# Editing a nanobody against a LysM domain protein

The target was a peptidoglycan-binding lysin (LysM) domain protein from Bacillota.

Target sequence: MSMLSFRKFPFKHSVPCPSGIYWEVSPGDTLYLIAKKLNIPLKKLLAANPDVDPRNLQIGSKICIPKVD

Starting nanobody, numbered straight along its chain: QVQLVESGGGSVQAGGSLRLSCAASGKTDNIDDMGWFRQAPGKEREGVAALDFSGDSPYYADSVKGRFTVSLDNAKNTVYLQMNSLKPEDTALYYCAAEVILRLPGGHNLYIVYWGQGTQVTVSA

The predicted pose of the binder on its target:
Amino acid sequence: MSMLSFRKFPFKHSVPCPSGIYWEVSPGDTLYLIAKKLNIPLKKLLAANPDVDPRNLQIGSKICIPKVD
Amino acid sequence: QVQLVESGGGSVQAGGSLRLSCAASGKTDNIDDMGWFRQAPGKEREGVAALDFSGDSPYYADSVKGRFTVSLDNAKNTVYLQMNSLKPEDTALYYCAAEVILRLPGGHNLYIVYWGQGTQVTVSA
């Protein structure tokens, strides 16, 4: 039983994610581990998600993935 | 990849109706969902209505249930929002969005969301 992101209306950002790409939080995820898996600097991941509390990630929530260059 | 073009916005008096349209073009084969969001001045963008391409149950925000209807044209890749019994609090910039879900090894999902530029709806008292 999964919920589509439109059905949950999960985006609380006042500005859309610039890349348009989101990672759905799974059990055991941390922003550190997500950044490591995607080979992006943690500092950039945090900056792209200013309203996310890194100590309280909600399973099923969406994390904006920044453009990396 | 995917371009979205909204139309149908305008000004009406309270109690009136409007119908918004959103046409998707480009690499549309992989679109999983389409829907409508809105943003009023000074407020966060909020979801209004959504429909997955399997055509099952549409989803509505509580504030619009019974007044708004989302639908998909059988020509595909065009979604509509029929807005009836409009209220001044429905005044907002309405955005069409399309979502592609990429299922990765290891059970993780990535979501790609495409946005239109929005169409203004203004409801006068």

Every structure and binding effect described here was computed, and none was measured in a laboratory.

## Position 59 and the CDR3 loop

The first trial made the edit Y59→M in the nanobody's CDR2. The starting design had no reliable placement on the target, so none of its residues had known contacts. The predicted verdict on this variant was inconsequential. M59 only grazed the target's L4 and R7, probably too little to matter, and the starting design remained the running best.

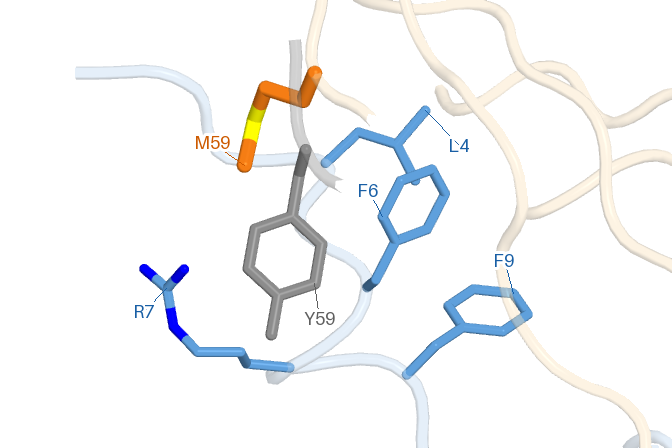
Y59→M near target L4, F6, R7 and F9, with the old side chain in gray, the new one in orange and target residues in blue. The close-ups each come from a single predicted structure, whose polar contacts are dashed; the discussion ignores those that don't recur across predictions.

Trial 2 combined A98→M and I112→N, both in CDR3. Predicted binding went down. The variant also lacked a trustworthy pose, so no contact could explain the drop. One edit added bulk at the base of the loop and the other made a hydrophobic side chain polar, and either could have been responsible.

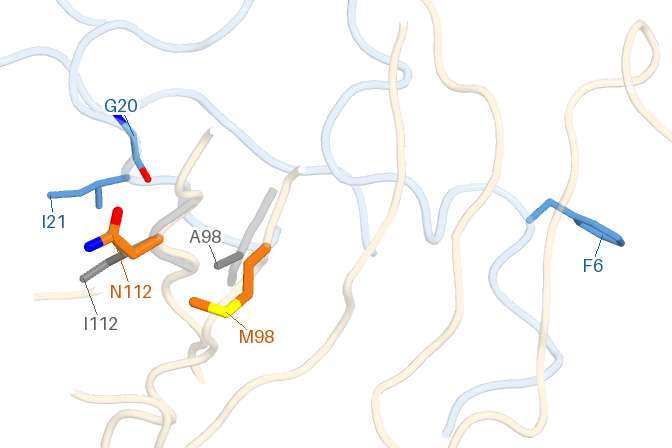
I112→N and A98→M, with target F6, G20 and I21.

Trial 3 enlarged two hydrophobic CDR3 residues with L110→F and V113→I. Against the running best, the variant was predicted to bind more weakly. It found no settled position on the target, and the effects of the two edits could not be separated.

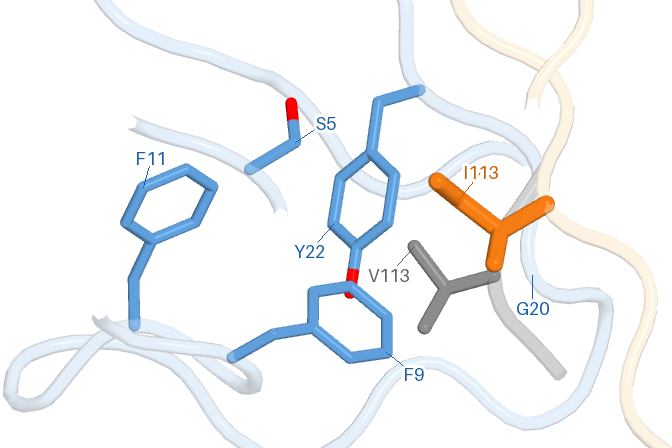
V113→I, with target F9, F11, G20 and Y22.

Trial 4 changed a pair of CDR3 neighbors, L110→T and Y111→D. The computed verdict was detrimental, and the pose stayed uncertain. Trading two large side chains for small polar ones may have removed surface that the loop could otherwise bury.

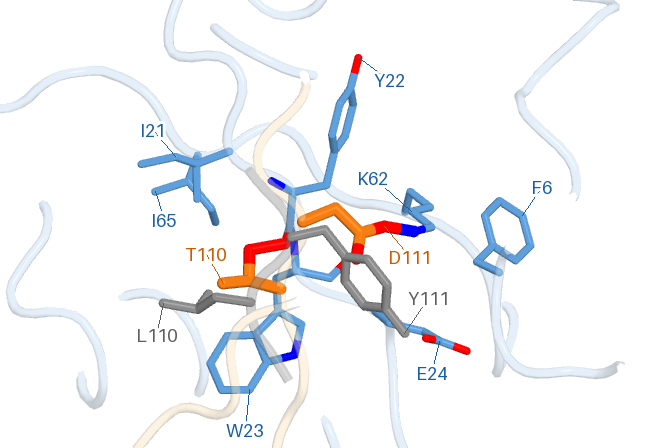
Y111→D and L110→T, with target I21, Y22, W23, E24 and K62.

## Across the three CDRs

Trial 5 paired D33→E in CDR1 with I112→L in CDR3. Predicted binding stayed put, and the running best was unchanged. No dependable interface appeared. Both swaps preserved the original chemistry, acid for acid and hydrophobe for hydrophobe, which may be why so little happened.

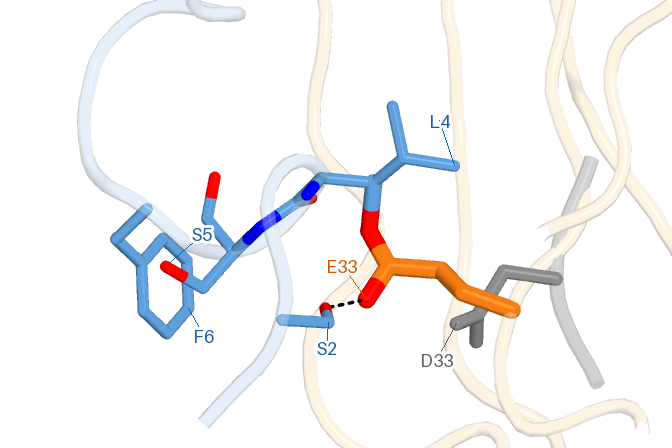
D33→E, with target S2, L4, S5 and F6.

In trial 6, Y59→N took an aromatic ring out of CDR2, while H108→F replaced a polar ring in CDR3 with a nonpolar one. This variant was expected to bind more weakly than the running best. The model could not place it with confidence, leaving the cause open.

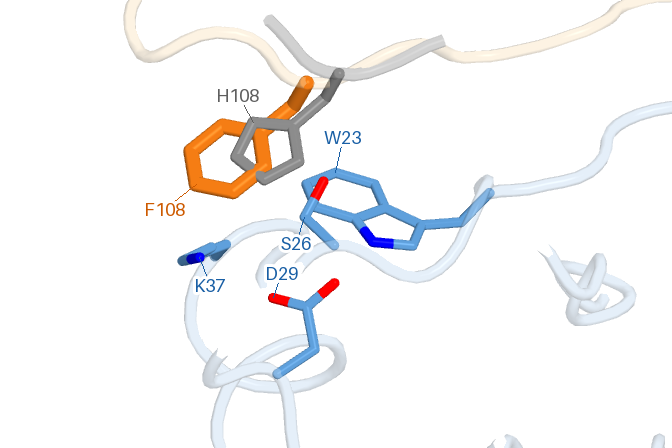
H108→F, with target W23, S26, D29 and K37.

Trial 7 brought together D52→P in CDR2 and L104→V in CDR3. The pair was predicted to be detrimental. Proline and valine both restrict the shapes a backbone can take, which might not have suited these loops, but there was no credible pose to check that against.

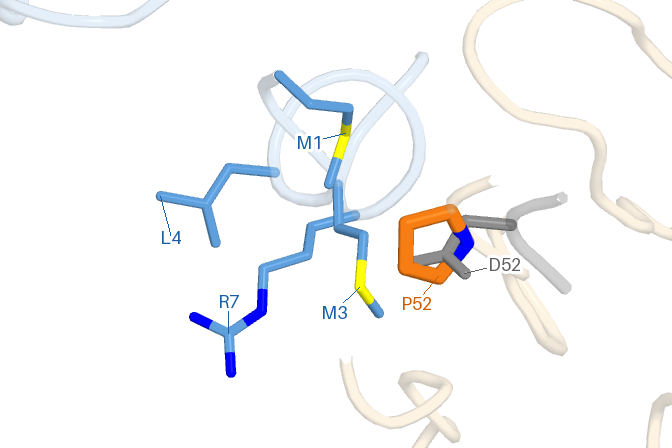
D52→P, with target M1, M3, L4 and R7.

## Along CDR3

Trial 8 tried L110→E together with I112→L. Computed binding fell, and the placement was again unreliable. Because I112→L had also been part of the neutral pair in trial 5, suspicion leaned toward the new charge at position 110, although neither edit was tested alone.

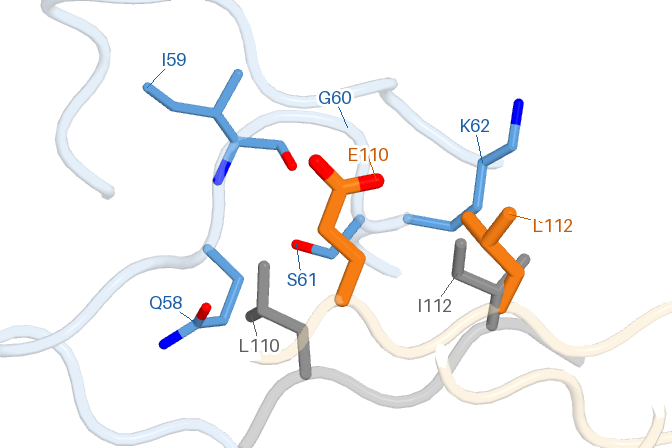
L110→E and I112→L, with the old binder laid onto the new pose beside target Q58 through K62.

Trial 9 made the single edit V113→Y. The variant and the running best were predicted to bind about the same, so the edit was not kept. This time there were contacts to read: Y113 lay against the target's F6 and Y22, and its backbone formed a hydrogen bond with that of target G20. A ring among aromatic neighbors looked reasonable, and the contacts did not explain the lack of a gain.

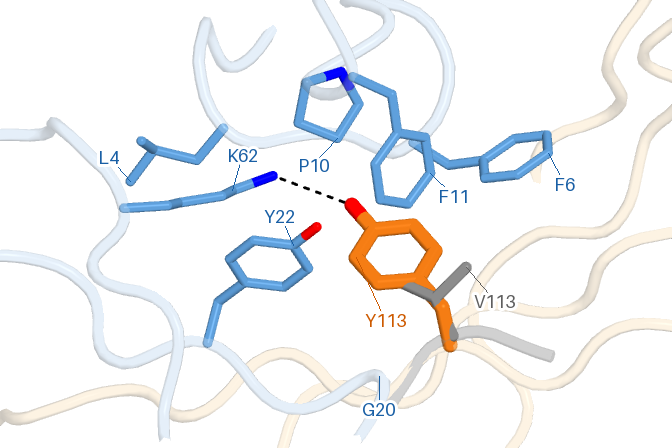
V113→Y, with target F6, F11, G20 and Y22.

Trial 10 put larger side chains at two CDR3 positions, A97→L and I101→Y. The predicted effect was inconsequential, and neither edit was carried forward. L97 just brushed target F9, and Y101 had no consistent partner on the target. The extra bulk apparently added little to the interface.

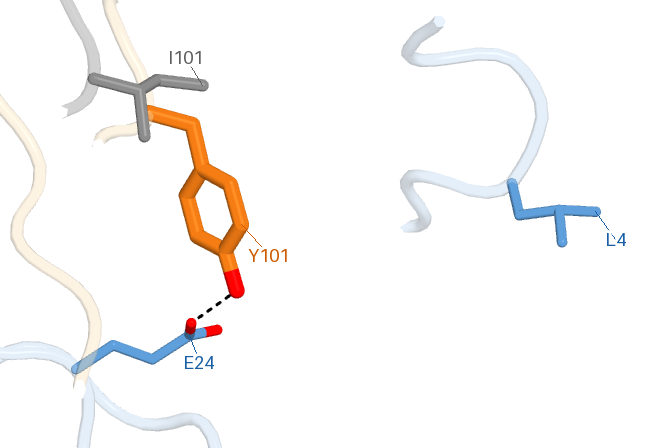
I101→Y, with target L4 and E24.

Trial 11 introduced two long, flexible side chains through H108→K and V113→M. Modelled binding declined. With no convincing pose, there was no way to tell whether the lysine's charge, the methionine's shape or both were at fault.

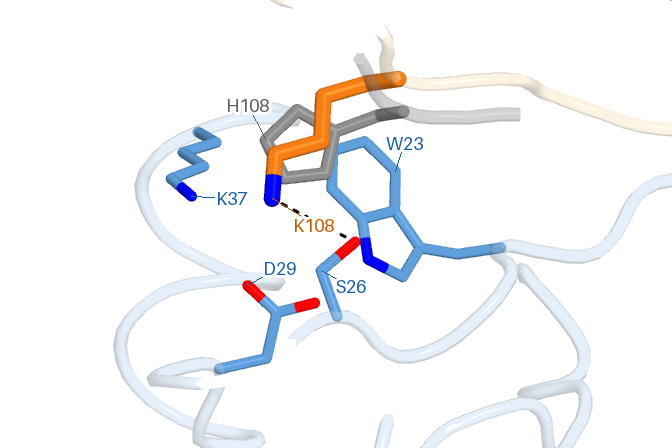
H108→K, with target W23, S26, D29 and K37.

Trial 12 combined A97→G with L104→F. Compared with the running best, still the starting design, the variant was predicted to bind less well. Glycine may have loosened the base of CDR3, but the complex was too uncertain to support a firm explanation.

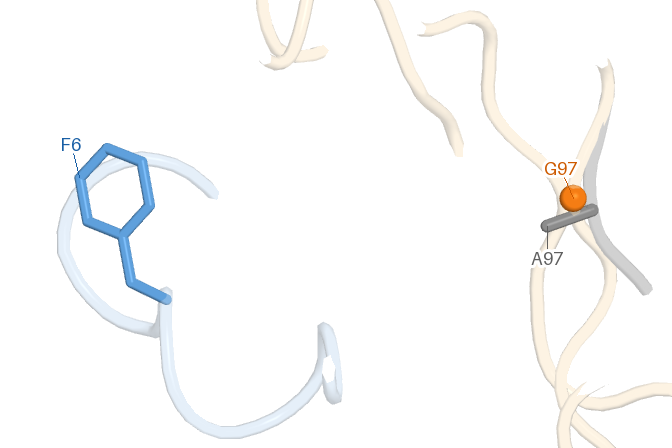
A97→G, with target F6.

## Positions 111, 113 and 59

Trial 13 made one edit, Y111→H, at a CDR3 tyrosine with no established contacts. The predicted verdict was strongly beneficial, and the variant became the running best.

The nanobody now had a defined pose. The backbone of H111 hydrogen-bonded to the backbone of target Y22, in a strand. Its side chain rested against target Y22, E24 and K62, and it made a hydrogen bond to E24. Histidine keeps a flat ring for packing but is shorter than tyrosine and carries its hydrogen-bonding atoms within that ring. It plausibly reached E24 while letting the two backbones come together. The aspartate tried here in trial 4 offered neither a ring nor a natural partner for an acid, though it came with a second edit.

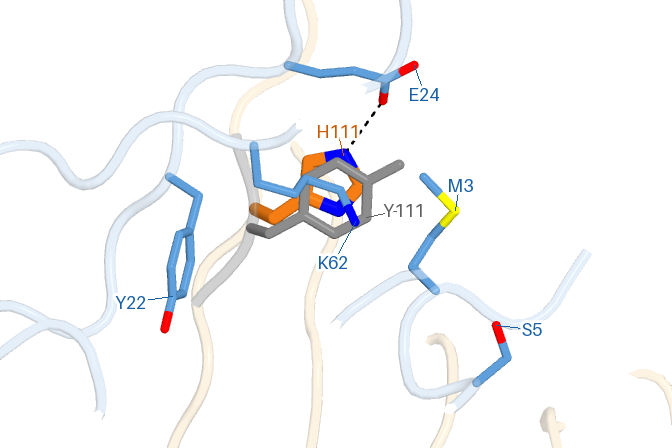
Y111→H, with target M3, Y22, E24 and K62.

Trial 14 added Y59→H and V113→I. In the running best, Y59 made no lasting contact, while V113 sat against target F9 and Y22 and shared a backbone hydrogen bond with target G20. Predicted binding went up, and both edits were carried forward.

H59 settled against the target's S5 and F6. I113 kept the G20 bond and the Y22 contact but leaned on target M3 in place of F9. Elsewhere, the nanobody's A97 met target L4, and its E99 gained packing and a hydrogen bond with target S2. Together the edits seemed to seat the target's N-terminal stretch more snugly, though this trial could not divide the credit. V113→I had been in a losing pair in trial 3, so its value may depend on the residues around it.

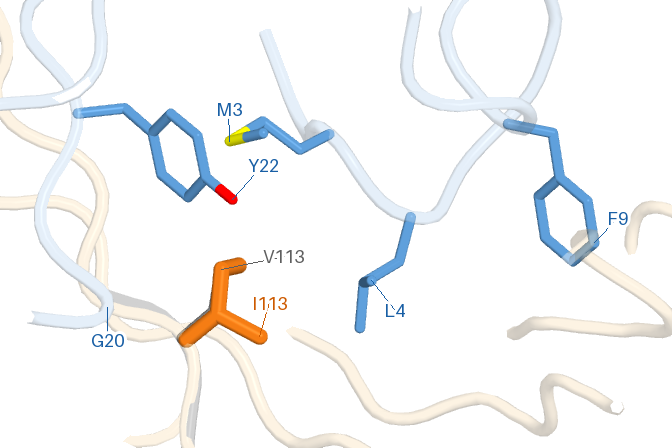
V113→I, with target M3, L4, F9, G20 and Y22.

## Around target L4, I21 and W23

Trial 15 combined G35→L in CDR1 with L110→Y in CDR3. G35 had lightly touched target L4, and L110 had nestled against target I21 and W23. The variant was predicted to bind far more weakly than the running best, and the defined pose was lost. A leucine in place of glycine could have crowded target L4, or tyrosine could have fitted poorly where L110 had been.

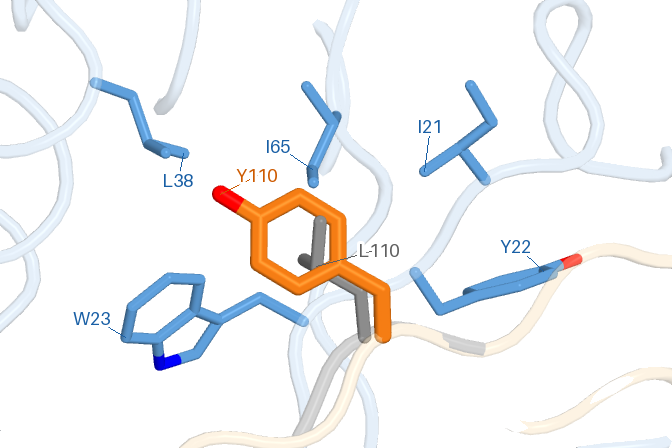
L110→Y, with target I21, Y22, W23 and L38.

Trial 16 tried A50→L in CDR2 with L110→D. A50 had been in contact with target L4, and L110 again began against target I21 and W23. The computed verdict was severely detrimental, with no reliable pose remaining. Aspartate would put a charge against a hydrophobic patch, and a larger residue at 50 might leave target L4 too little room.

By now, variants with F, T, E, Y or D at position 110 had all fared worse. That suggested leucine had the size and hydrophobicity the site needed, but each replacement had been accompanied by another edit.

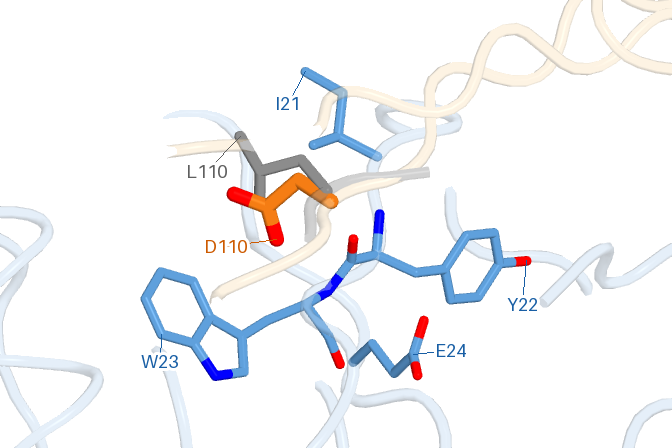
L110→D, with the variant laid onto the earlier design's pose beside target I21, Y22, W23 and E24.

## Around target S2, E24 and F6

Trial 17 paired D33→N with N109→R. In CDR1, D33 had hydrogen-bonded to target S2 and touched target L4. In CDR3, N109 had lain against target E24, making both a backbone hydrogen bond and a further hydrogen bond with it. Predicted binding rose, and this variant became the running best.

R109 preserved the backbone bond and formed a salt bridge with E24. N33 retained its predecessor's contacts and also packed against S2. Arginine supplied a complementary charge, while asparagine kept the hydrogen bond without holding a charge next to hydrophobic L4. Either change, or both, could account for the gain.

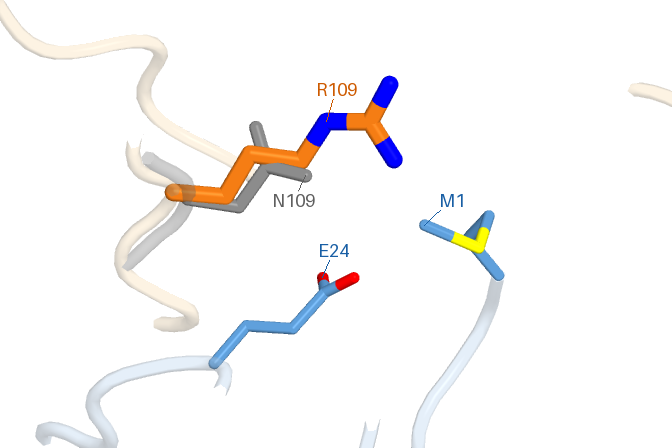
N109→R, with target M1 and E24.

Trial 18 made the edit H59→Y, restoring the original residue at a position where histidine now only skimmed target F6. The variant was expected to bind more weakly than the running best, so H59 stayed. Y59 rested against target R7, but the nanobody's N33 lost its packing with target S2, and its A50 lost target L4. The larger ring may have shifted the target's N-terminal stretch away from those partners. This single edit supported a contribution from H59, probably an indirect one.

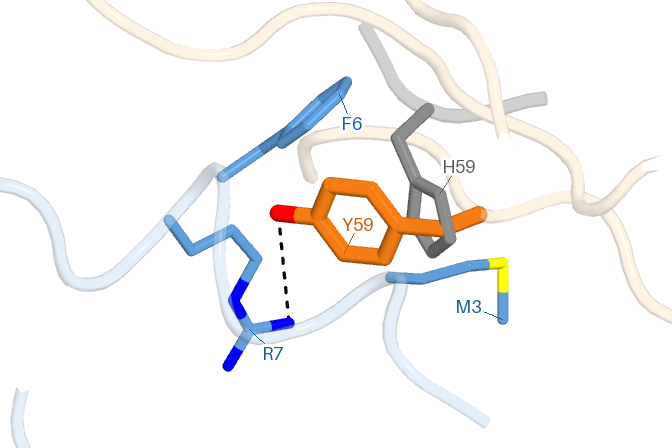
H59→Y, with target M3, F6 and R7.

## The whole interface

The best design overall came from trial 17 and carried D33→N, Y59→H, N109→R, Y111→H and V113→I. It had a confidently modelled interface and was predicted to bind far better than the starting nanobody.

Final sequence: QVQLVESGGGSVQAGGSLRLSCAASGKTDNIDNMGWFRQAPGKEREGVAALDFSGDSPHYADSVKGRFTVSLDNAKNTVYLQMNSLKPEDTALYYCAAEVILRLPGGHRLHIIYWGQGTQVTVSA

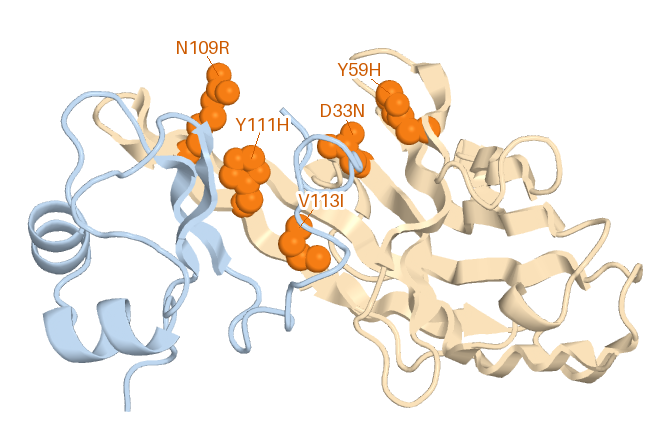
The final complex, with the target in pale blue, the binder in pale orange and side chains that differ from the start as orange spheres.

The predictions favored a CDR3 that ran alongside the target's strand, with the backbones of nanobody residues 109, 111 and 113 bonded to target E24, Y22 and G20, respectively. The clearest side-chain preference was histidine at 111, bonding to target E24 and packing against M3 and K62. Around it, the best design used arginine at 109 for the charge on E24, leucine at 110 for I21 and W23, and isoleucine at 113 for M3 and Y22. Its H108 offered a polar ring that touched target W23 and hydrogen-bonded to S26 and K37.

They also favored a close fit around the target's N-terminal region. The nanobody's polar N33 and E99 hydrogen-bonded to target S2, and E99 also bonded to the backbone of target M3. Target L4 lay among those two residues, the small A50 and the framework's F37. That aromatic ring also met target F9 and F11, while framework R45 rested on target P16.

The predictions argued against tyrosine in place of histidine at 59 or 111. On the weaker evidence of paired edits, they also discouraged added bulk at 35 or 50, replacing H108, and putting acidic, small polar or aromatic side chains at 110.